The target is an acetyltransferase from Staphylococcus.

Target sequence: MTETIELVKESEVTLLRDICISTFKNTFKDGEYSKEDFKQYFDEAYSVEKLKKELEDAYAFTYFYRVNNQVVGYFKLNINEAQTETMGSDYLEIQRIYFLPGSQGSGKGKQVFNFAIKKAQELQKSKIWLGVWEYNEQALNFYKKQGLKITGSHKFYTGAVVDTDLIMEKSI

Starting minibinder sequence: DDDDDDDDDSEEEKFRRQLKRLKKRLKRLLKRILKVMKELKEAMESDDKDEEEIESLQIELQIYLKRADFVYFAIQMLLELMNQ

A model of the two together, with the target as the first chain:
Amino acid sequence: MTETIELVKESEVTLLRDICISTFKNTFKDGEYSKEDFKQYFDEAYSVEKLKKELEDAYAFTYFYRVNNQVVGYFKLNINEAQTETMGSDYLEIQRIYFLPGSQGSGKGKQVFNFAIKKAQELQKSKIWLGVWEYNEQALNFYKKQGLKITGSHKFYTGAVVDTDLIMEKSI
Amino acid sequence: DDDDDDDDDSEEEKFRRQLKRLKKRLKRLLKRILKVMKELKEAMESDDKDEEEIESLQIELQIYLKRADFVYFAIQMLLELMNQ
């Protein structure tokens, strides 16, 4: 079994889009979604134009995770202005970690965390961070085991519904 | 049996309930996104365009798209942990 992590090239944007859509669709079972709604969403959220802009951003790093030369997942790390929150120049954000169903639960998430720590060190960042929905207790426990600590929070309002997102960080 | 465990359900049942909750949240966000997209299309096709309305809808769309990405990340991490 050969596992590799490689930066996604701009020439691979169509493959990236296919993987983004595949991981999203495989999250839902038949009858849990409207095909028409998903298509409209994919055309907006995962357009080639949007993904190409992400790949062109010098502060955003998207990687394919391959097993035996097949892409089974992808993840995205951000620094500086590419971060999804204003954290500053000493941070590296883990924004996305996505795997196809056959590859979930095999320790690959931990491998991505180890890779992200190494990448942050290479970029001379002293901290990594991510956001966690406050009710995602299983993820909170996992991140604590990786050495992350809660350092902040903020609220997100969708009409009358309020979510609290926790900021978790690790010094490296 | 009512021991010191706060949850009588199996760990798998806890994961399934949380996954259902997150999927429901994401579906609600997708409906909101599609509604904003429709409103934006109508505003851009109007004979009497309101540029401030169009900009406000574009900002709202980007906020909800970012939020959907965040909730989707939460679902993916839960699935990773469920399958360990």
């Amino acid at each position: 079994m050969t596992e590799t992590i490689e930066l996604v090239k701009e020439s691979e944007v169509t493959l990236l889009r296919d993987i983004c859509i595949s991981t999203f669709k495989n999250t839902f079972k038949d009858g849990e979604y409207s095909k028409e709604d998903f298509k409209q969403y994919f055309d907006e959220a995962y357009s080639v134009e949007k993904l190409k802009k992400e790949l062109e951003d010098a502060y955003a790093f998207t990687y394919f995770y391959r097993v035996n030369n097949q892409v089974v997942g992808y993840f995205k790390l951000n620094i500086n202005e590419a971060q999804t929150e204003t954290m500053g120049s000493d941070y590296l954000e883990i924004q996305r970690i996505y795997f196809l169903p056959g590859s979930q639960g095999s320790g690959k998430g931990k491998q991505v965390f180890n890779f992200a720590i190494k990448k942050a060190q290479e970029l001379q960042k002293s901290k990594i961070w991510l956001g966690v929905w406050e009710y995602n207790e299983q993820a909170l426990n996992f991140y604590k085991k990786q050495g992350l600590k809660i350092t902040g929070s903020h609220k997100f309002y969708t009409g009358a519904v309020v979510d609290t997102d926790l900021i978790m960080e690790k010094s490296i | 049996d009512d021991d010191d465990d706060d949850d009588d359900d199996s760990e798998e049942e806890k994961f399934r309930r949380q996954l259902k909750r997150l999927k429901k949240r994401l579906k609600r966000l997708l409906k909101r996104i599609l509604k904003v997209m429709k409103e934006l299309k109508e505003a851009m096709e109007s004979d009497d365009k309101d540029e401030e309305e169009i900009e406000s809808l574009q900002i709202e769309l980007q906020i909800y798209l970012k939020r959907a990405d965040f909730v989707y990340f939460a679902i993916q991490m839960l699935l990773e942990l469920m399958n360990q």

Nothing here was measured; all structures and binding effects are predictions.

## Trial 1: positions 30, 34 and 62

With the binder replacements Leu30Met, Leu34Phe and Gln62Glu, the modelled interface was about as stable as before. On helix 1, Met30 traded target Phe24 and Phe38 for Tyr33, while Phe34 added target Tyr41. On helix 2, Glu62 formed a salt bridge with target Lys50. Gains and losses may have cancelled, and the starting design remained the running best.

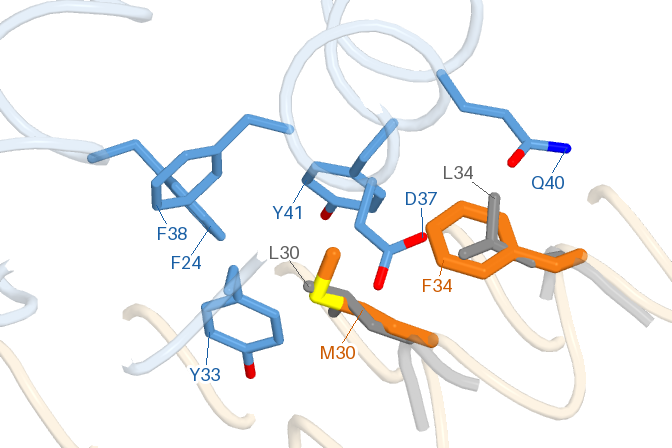
Leu30Met and Leu34Phe near target Phe24, Tyr33, Phe38 and Tyr41, with old side chains gray, new ones orange and target residues blue. Dashes in these pictures mark polar contacts in a single prediction; a bond that most other predictions lack is treated as absent in the text.

## Trial 2: positions 15 and 72

Phe15Ala with Tyr72Leu gave a predicted affinity gain. Ala15, on helix 1, still reached target Gln138. Leu72, on helix 2, lost the tyrosine's hydrogen bonds to target Thr23 and Phe24 but stayed against Phe24, Thr27 and Tyr98. A compact hydrophobic side chain may suit that aromatic patch, though neither replacement was tested alone. This became the running best.

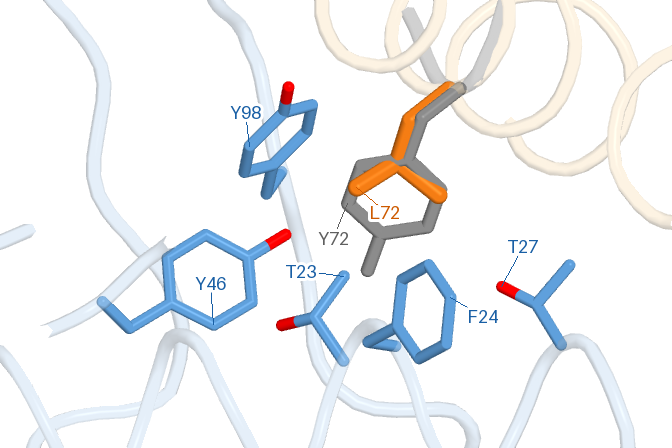
Tyr72Leu among target Thr23, Phe24, Thr27 and Tyr98.

## Trial 3: positions 15, 32 and 75

For Ala15Thr, Arg32Gln and Ile75Asn, predicted binding was down. All three positions loosened their hold on the target: Thr15 on Gln138, Gln32 on Thr158 and Asn75 on Thr27. Polar asparagine may have been a poor substitute for isoleucine against a threonine methyl group. The variant was dropped.

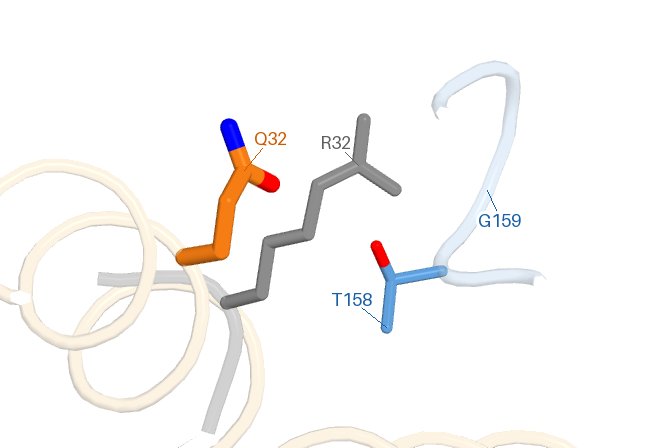
Arg32Gln near target Thr158 and Gly159.

## Trial 4: positions 18 and 73

After Gln18Ile and Phe73Leu, the modelled interface was less stable. Ile18 met target Asn136 instead of Trp133 and Tyr135. Leu73 kept target Arg96 and Ile97 but lost Gln95, so a broad ring may cover that strand better. Neither replacement was kept.

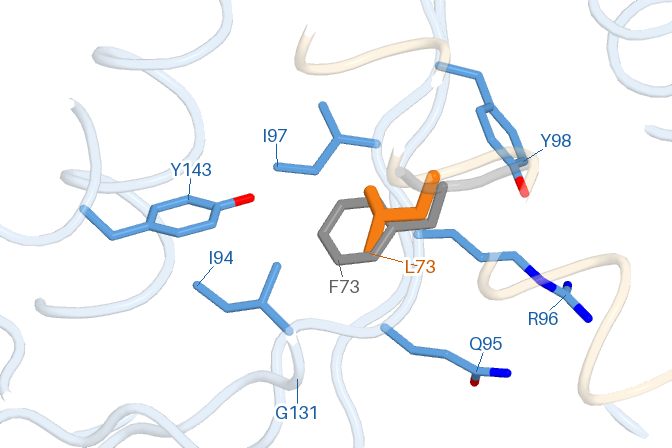
Phe73Leu beside target Gln95, Arg96 and Ile97.

## Trial 5: positions 69 and 72

Asp69Glu with Leu72Ala produced a large predicted affinity loss. Glu69 kept the salt bridge to target Arg96 but lost the hydrogen bond to Gln95. Ala72 reached only target Phe24, probably leaving a gap beside Thr27 and Tyr98. The running best stood.

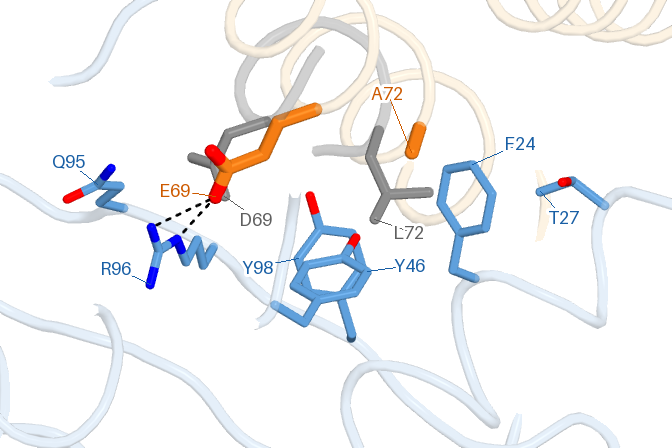
Asp69Glu and Leu72Ala with target Phe24, Thr27, Gln95, Arg96 and Tyr98.

## Trial 6: positions 27 and 62

The call for Lys27Ile and Gln62Asn was flat predicted binding. Ile27 still lay against target Phe28 but left Glu32, suggesting that the lysine's charge was dispensable. Position 62 only grazed the target before and after. Neither replacement was carried forward.

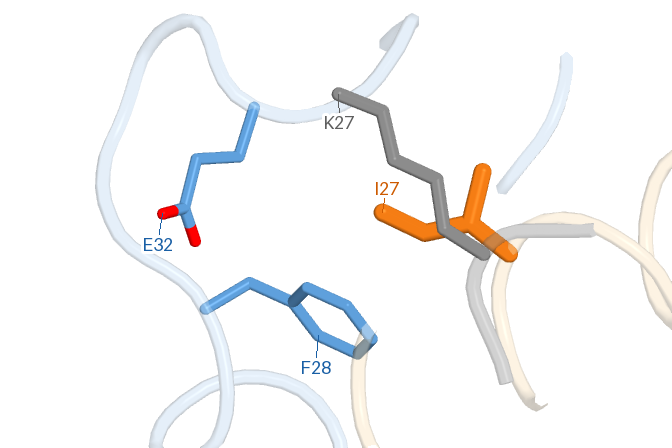
Lys27Ile beside target Phe28 and Glu32.

## Trial 7: positions 69, 78 and 83

Asp69Ile, Leu78Thr and Asn83His, all on helix 2, left the modelled interface less stable. Ile69 met target Tyr46 but gave up the bonds to Gln95 and Arg96, which a hydrocarbon side chain cannot make. Thr78 lost target Gln138, while His83 preserved the hydrogen bond to target Gln104. The missing carboxylate was a plausible cause, and the set was discarded.

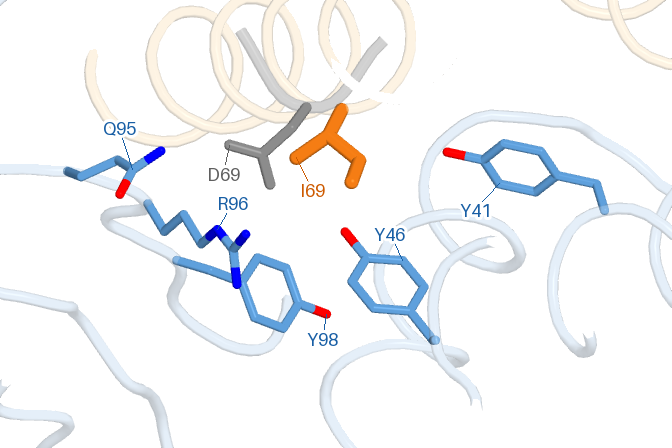
Asp69Ile near target Tyr46, Gln95 and Arg96.

## Trial 8: positions 64 and 67

Tyr64Phe with Arg67Gly came out at about the same predicted affinity. Gly67 gave up salt bridges to target Asp163 and Asp165, while Phe64 settled against target Phe156 and Thr158. Binder Arg25 and Arg28 made new bridges to those aspartates, which may have compensated. The running best was unchanged.

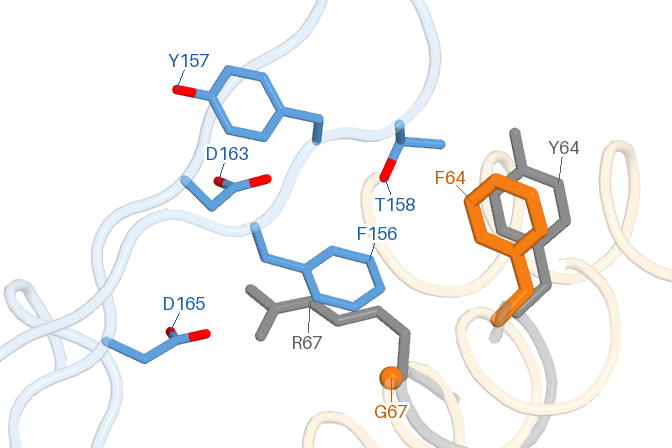
Arg67Gly and Tyr64Phe near target Phe156, Thr158, Asp163 and Asp165.

## Trial 9: positions 34, 69 and 79

With Leu34Asn, Asp69Glu and Leu79Ala, predicted binding was sharply down. Asn34 hydrogen-bonded to target Asp37 and Gln40, Glu69 retained target Gln95 and Arg96, and position 79 stayed marginal. Those contacts did not explain the fall. Both Glu69 variants had also lost binder Arg21's contacts with target Trp133 and Tyr135, so the longer acid may have shifted the binder. Nothing was kept.

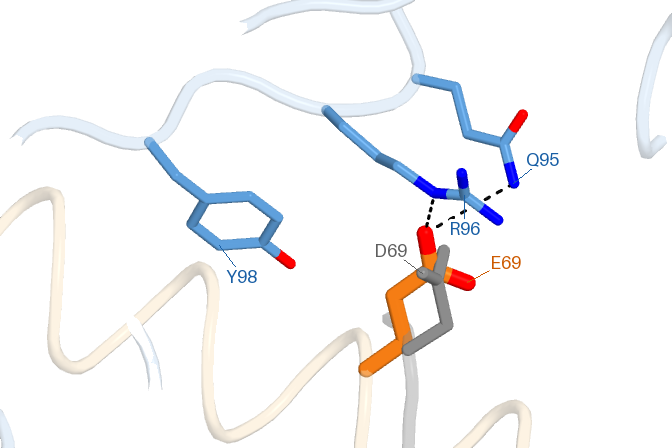
Asp69Glu beside target Gln95, Arg96 and Tyr98.

## Trial 10: positions 23 and 79

After Lys23Glu and Leu79Lys, the modelled interface was roughly as stable as before. Glu23 drew back from target Thr27, while Lys79 made fuller contact with target Gln104. Both positions seemed to tolerate a change of charge, but the running best stood.

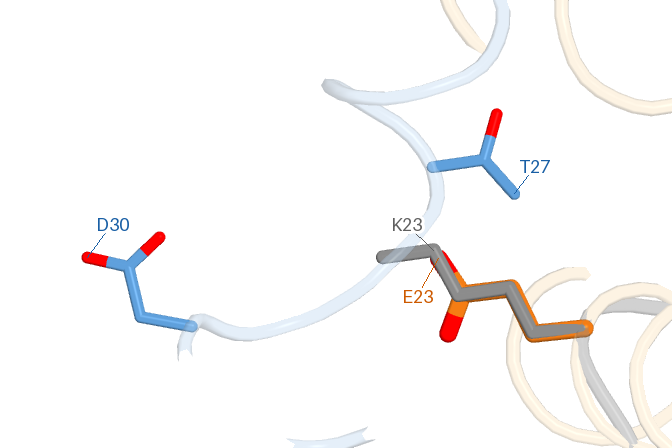
Lys23Glu near target Thr27 and Asp30.

## Trial 11: positions 23 and 84

Lys23Tyr with Gln84Lys gave a predicted affinity loss. Tyr23 added a hydrogen bond to the backbone of target Thr27 and contact with Asp30, while the terminal Lys84 let go of target Gly105. Binder Gln18 and Arg21 also lost target Trp133, perhaps outweighing the tyrosine's additions. The pair was dropped.

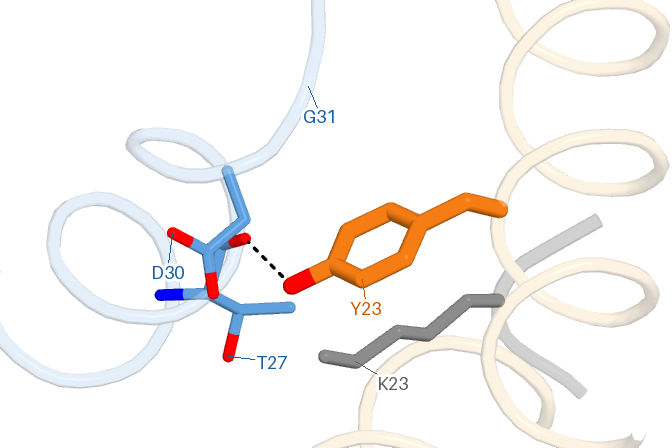
Lys23Tyr beside target Thr27, Asp30 and Gly31.

## Trial 12: positions 27 and 67

For Lys27Glu and Arg67Leu, predicted binding was down. Glu27 kept target Phe28 and gained Tyr33, but brought negative charge toward a loop carrying Asp30 and Glu32. Leu67 kept target Phe156 without the bridges to Asp163 and Asp165. Unlike with Gly67, no other arginine formed new bridges, which may explain the difference. Neither replacement was retained.

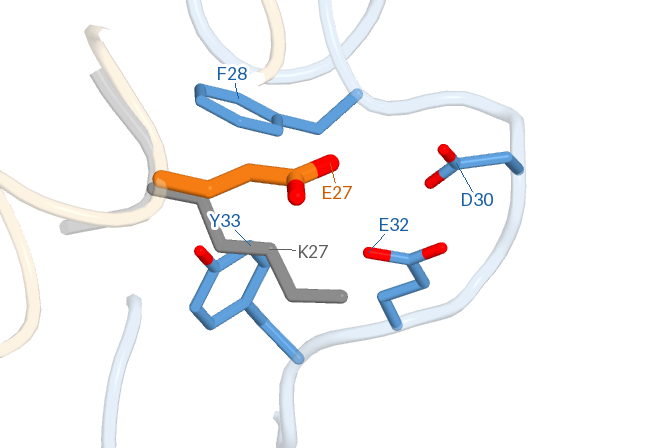
Lys27Glu with target Phe28, Asp30, Glu32 and Tyr33.

## Trial 13: positions 65, 76 and 83

Leu65Val, Gln76Asn and Asn83Leu left the modelled interface about equally stable. Val65 still met target Ala45. The shorter Asn76 kept target Tyr98 but lost Thr23 and the hydrogen bond to Thr27, and Leu83 touched target Gln104 without bonding to it. These hydrogen bonds apparently mattered little. The running best stayed.

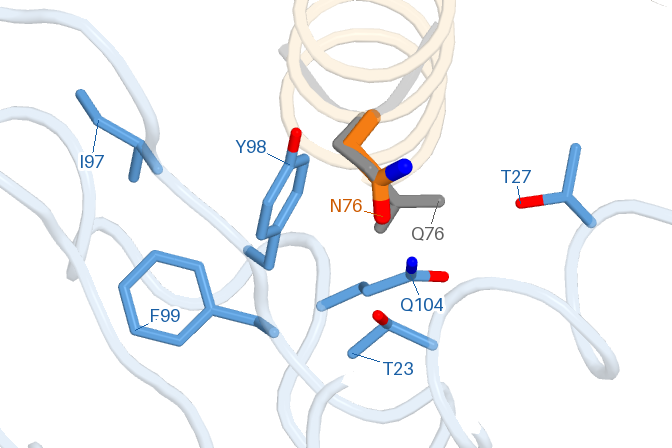
Gln76Asn near target Thr23, Thr27 and Tyr98.

## Trial 14: positions 11 and 26

Glu11Lys with Leu26Lys, both on helix 1, lowered predicted affinity. Position 11 remained at the fringe, near target Gln138. Lys26 touched target Phe24 and Phe28 as leucine had, but placing a charge against that hydrophobic surface probably carried a desolvation cost. The variant was set aside.

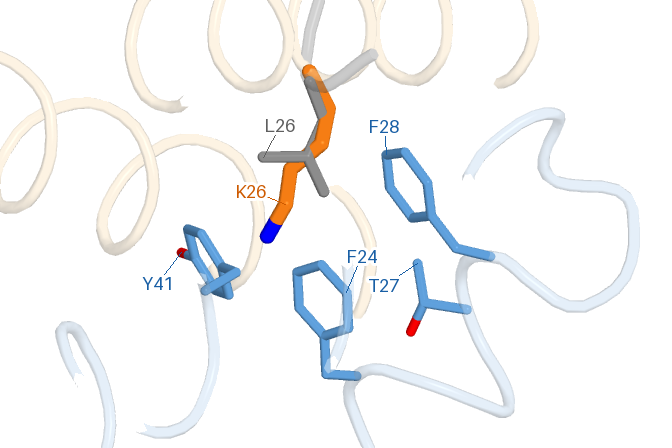
Leu26Lys against target Phe24 and Phe28.

## Trial 15: positions 30, 34 and 74

The call for Leu30Met, Leu34Phe and Ala74Asn was higher predicted binding. Met30 traded target Phe38 for Phe24 and Phe28, and Phe34 added target Tyr33, Phe38 and Tyr41. Asn74 kept alanine's backbone bond to target Asn136, adding hydrogen bonds to that residue and to the Trp133 backbone.

The first two replacements had brought no gain in trial 1, which pointed toward Asn74, but the surrounding sequence differed, so the credit remained uncertain. All three entered the running best.

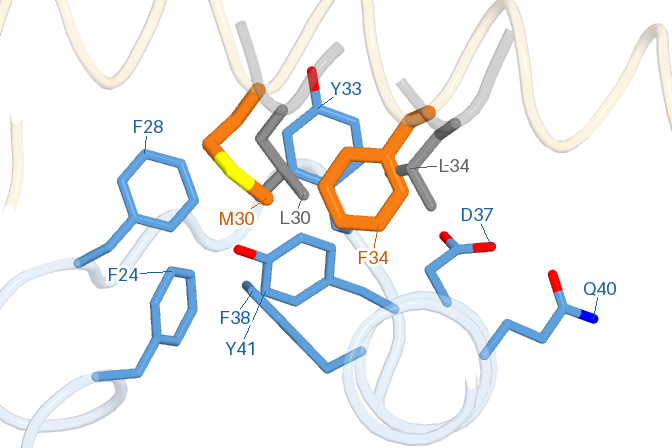
Leu34Phe and Leu30Met among target Phe24, Phe28, Tyr33, Phe38 and Tyr41.

## Trial 16: positions 32, 64 and 80

After Arg32Val, Tyr64Phe and Glu80Leu, the modelled interface was about as stable as before. Val32 withdrew from target Thr158, while Phe64 gained target Phe156. Leu80 lost backbone hydrogen bonds to target Gly105, Lys108 and Gly109 but lay against Phe99, Gln104 and Lys108. Nonpolar contact may have offset the lost bonds. The set was not adopted.

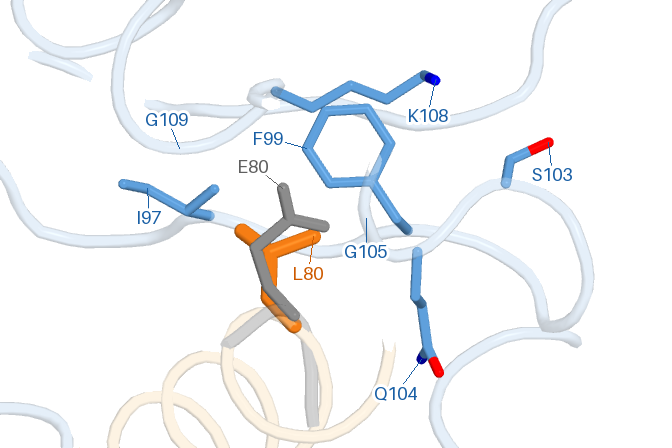
Glu80Leu near target Phe99, Gln104, Gly105, Lys108 and Gly109.

## Trial 17: positions 27, 72 and 78

Lys27Ser, Leu72Met and Leu78Phe left predicted affinity about level. Ser27 only brushed target Phe28, and Phe78 kept target Gln138. Met72 covered target Phe24, Thr27 and Tyr98 as leucine had, consistent with a preference for a medium-sized hydrophobic side chain. The running best stood.

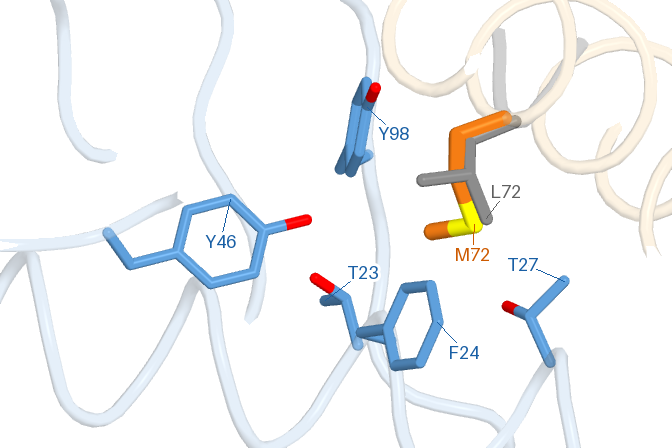
Leu72Met among target Phe24, Thr27 and Tyr98.

## The final design

The overall best came from trial 15 and carried Phe15Ala, Leu30Met, Leu34Phe, Tyr72Leu and Ala74Asn. Its predicted binding was far better than the starting design's, with a confidently modelled interface.

Final sequence: DDDDDDDDDSEEEKARRQLKRLKKRLKRLMKRIFKVMKELKEAMESDDKDEEEIESLQIELQIYLKRADFVLFNIQMLLELMNQ

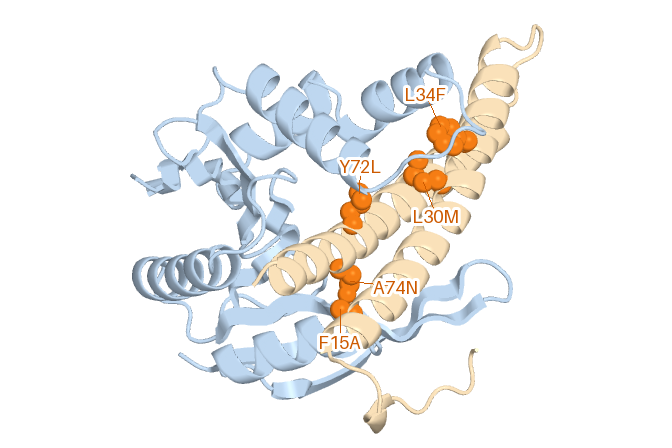
The final complex, with the target pale blue, the binder pale orange and side chains that differ from the start as orange spheres.

## What the target wants

Replacements were always made in groups, so preferences at single positions are inferences. On binder helix 1, the predictions favored hydrophobic side chains against the target's Phe24, Phe28, Phe38 and Tyr41: leucine at 26, with methionine at 30 and phenylalanine at 34 in the best combination. Alanine sufficed at 15.

On helix 2, they favored Asp69 against target Gln95 and Arg96, leucine or methionine at 72, Phe73 along the target strand, and Asn74 bonding to target Trp133 and Asn136. Binder Phe70, Met77 and Leu81 supplied further hydrophobic contact but were never varied. The models also favored keeping arginine within reach of target Asp163 and Asp165.

The replacements to avoid, on these predictions, were above all glutamate at 69 and alanine at 72, then isoleucine at 69, lysine at 26 and leucine at 73. Extra hydrogen bonds alone, as with Asn34 or Tyr23, did not ensure better predicted binding.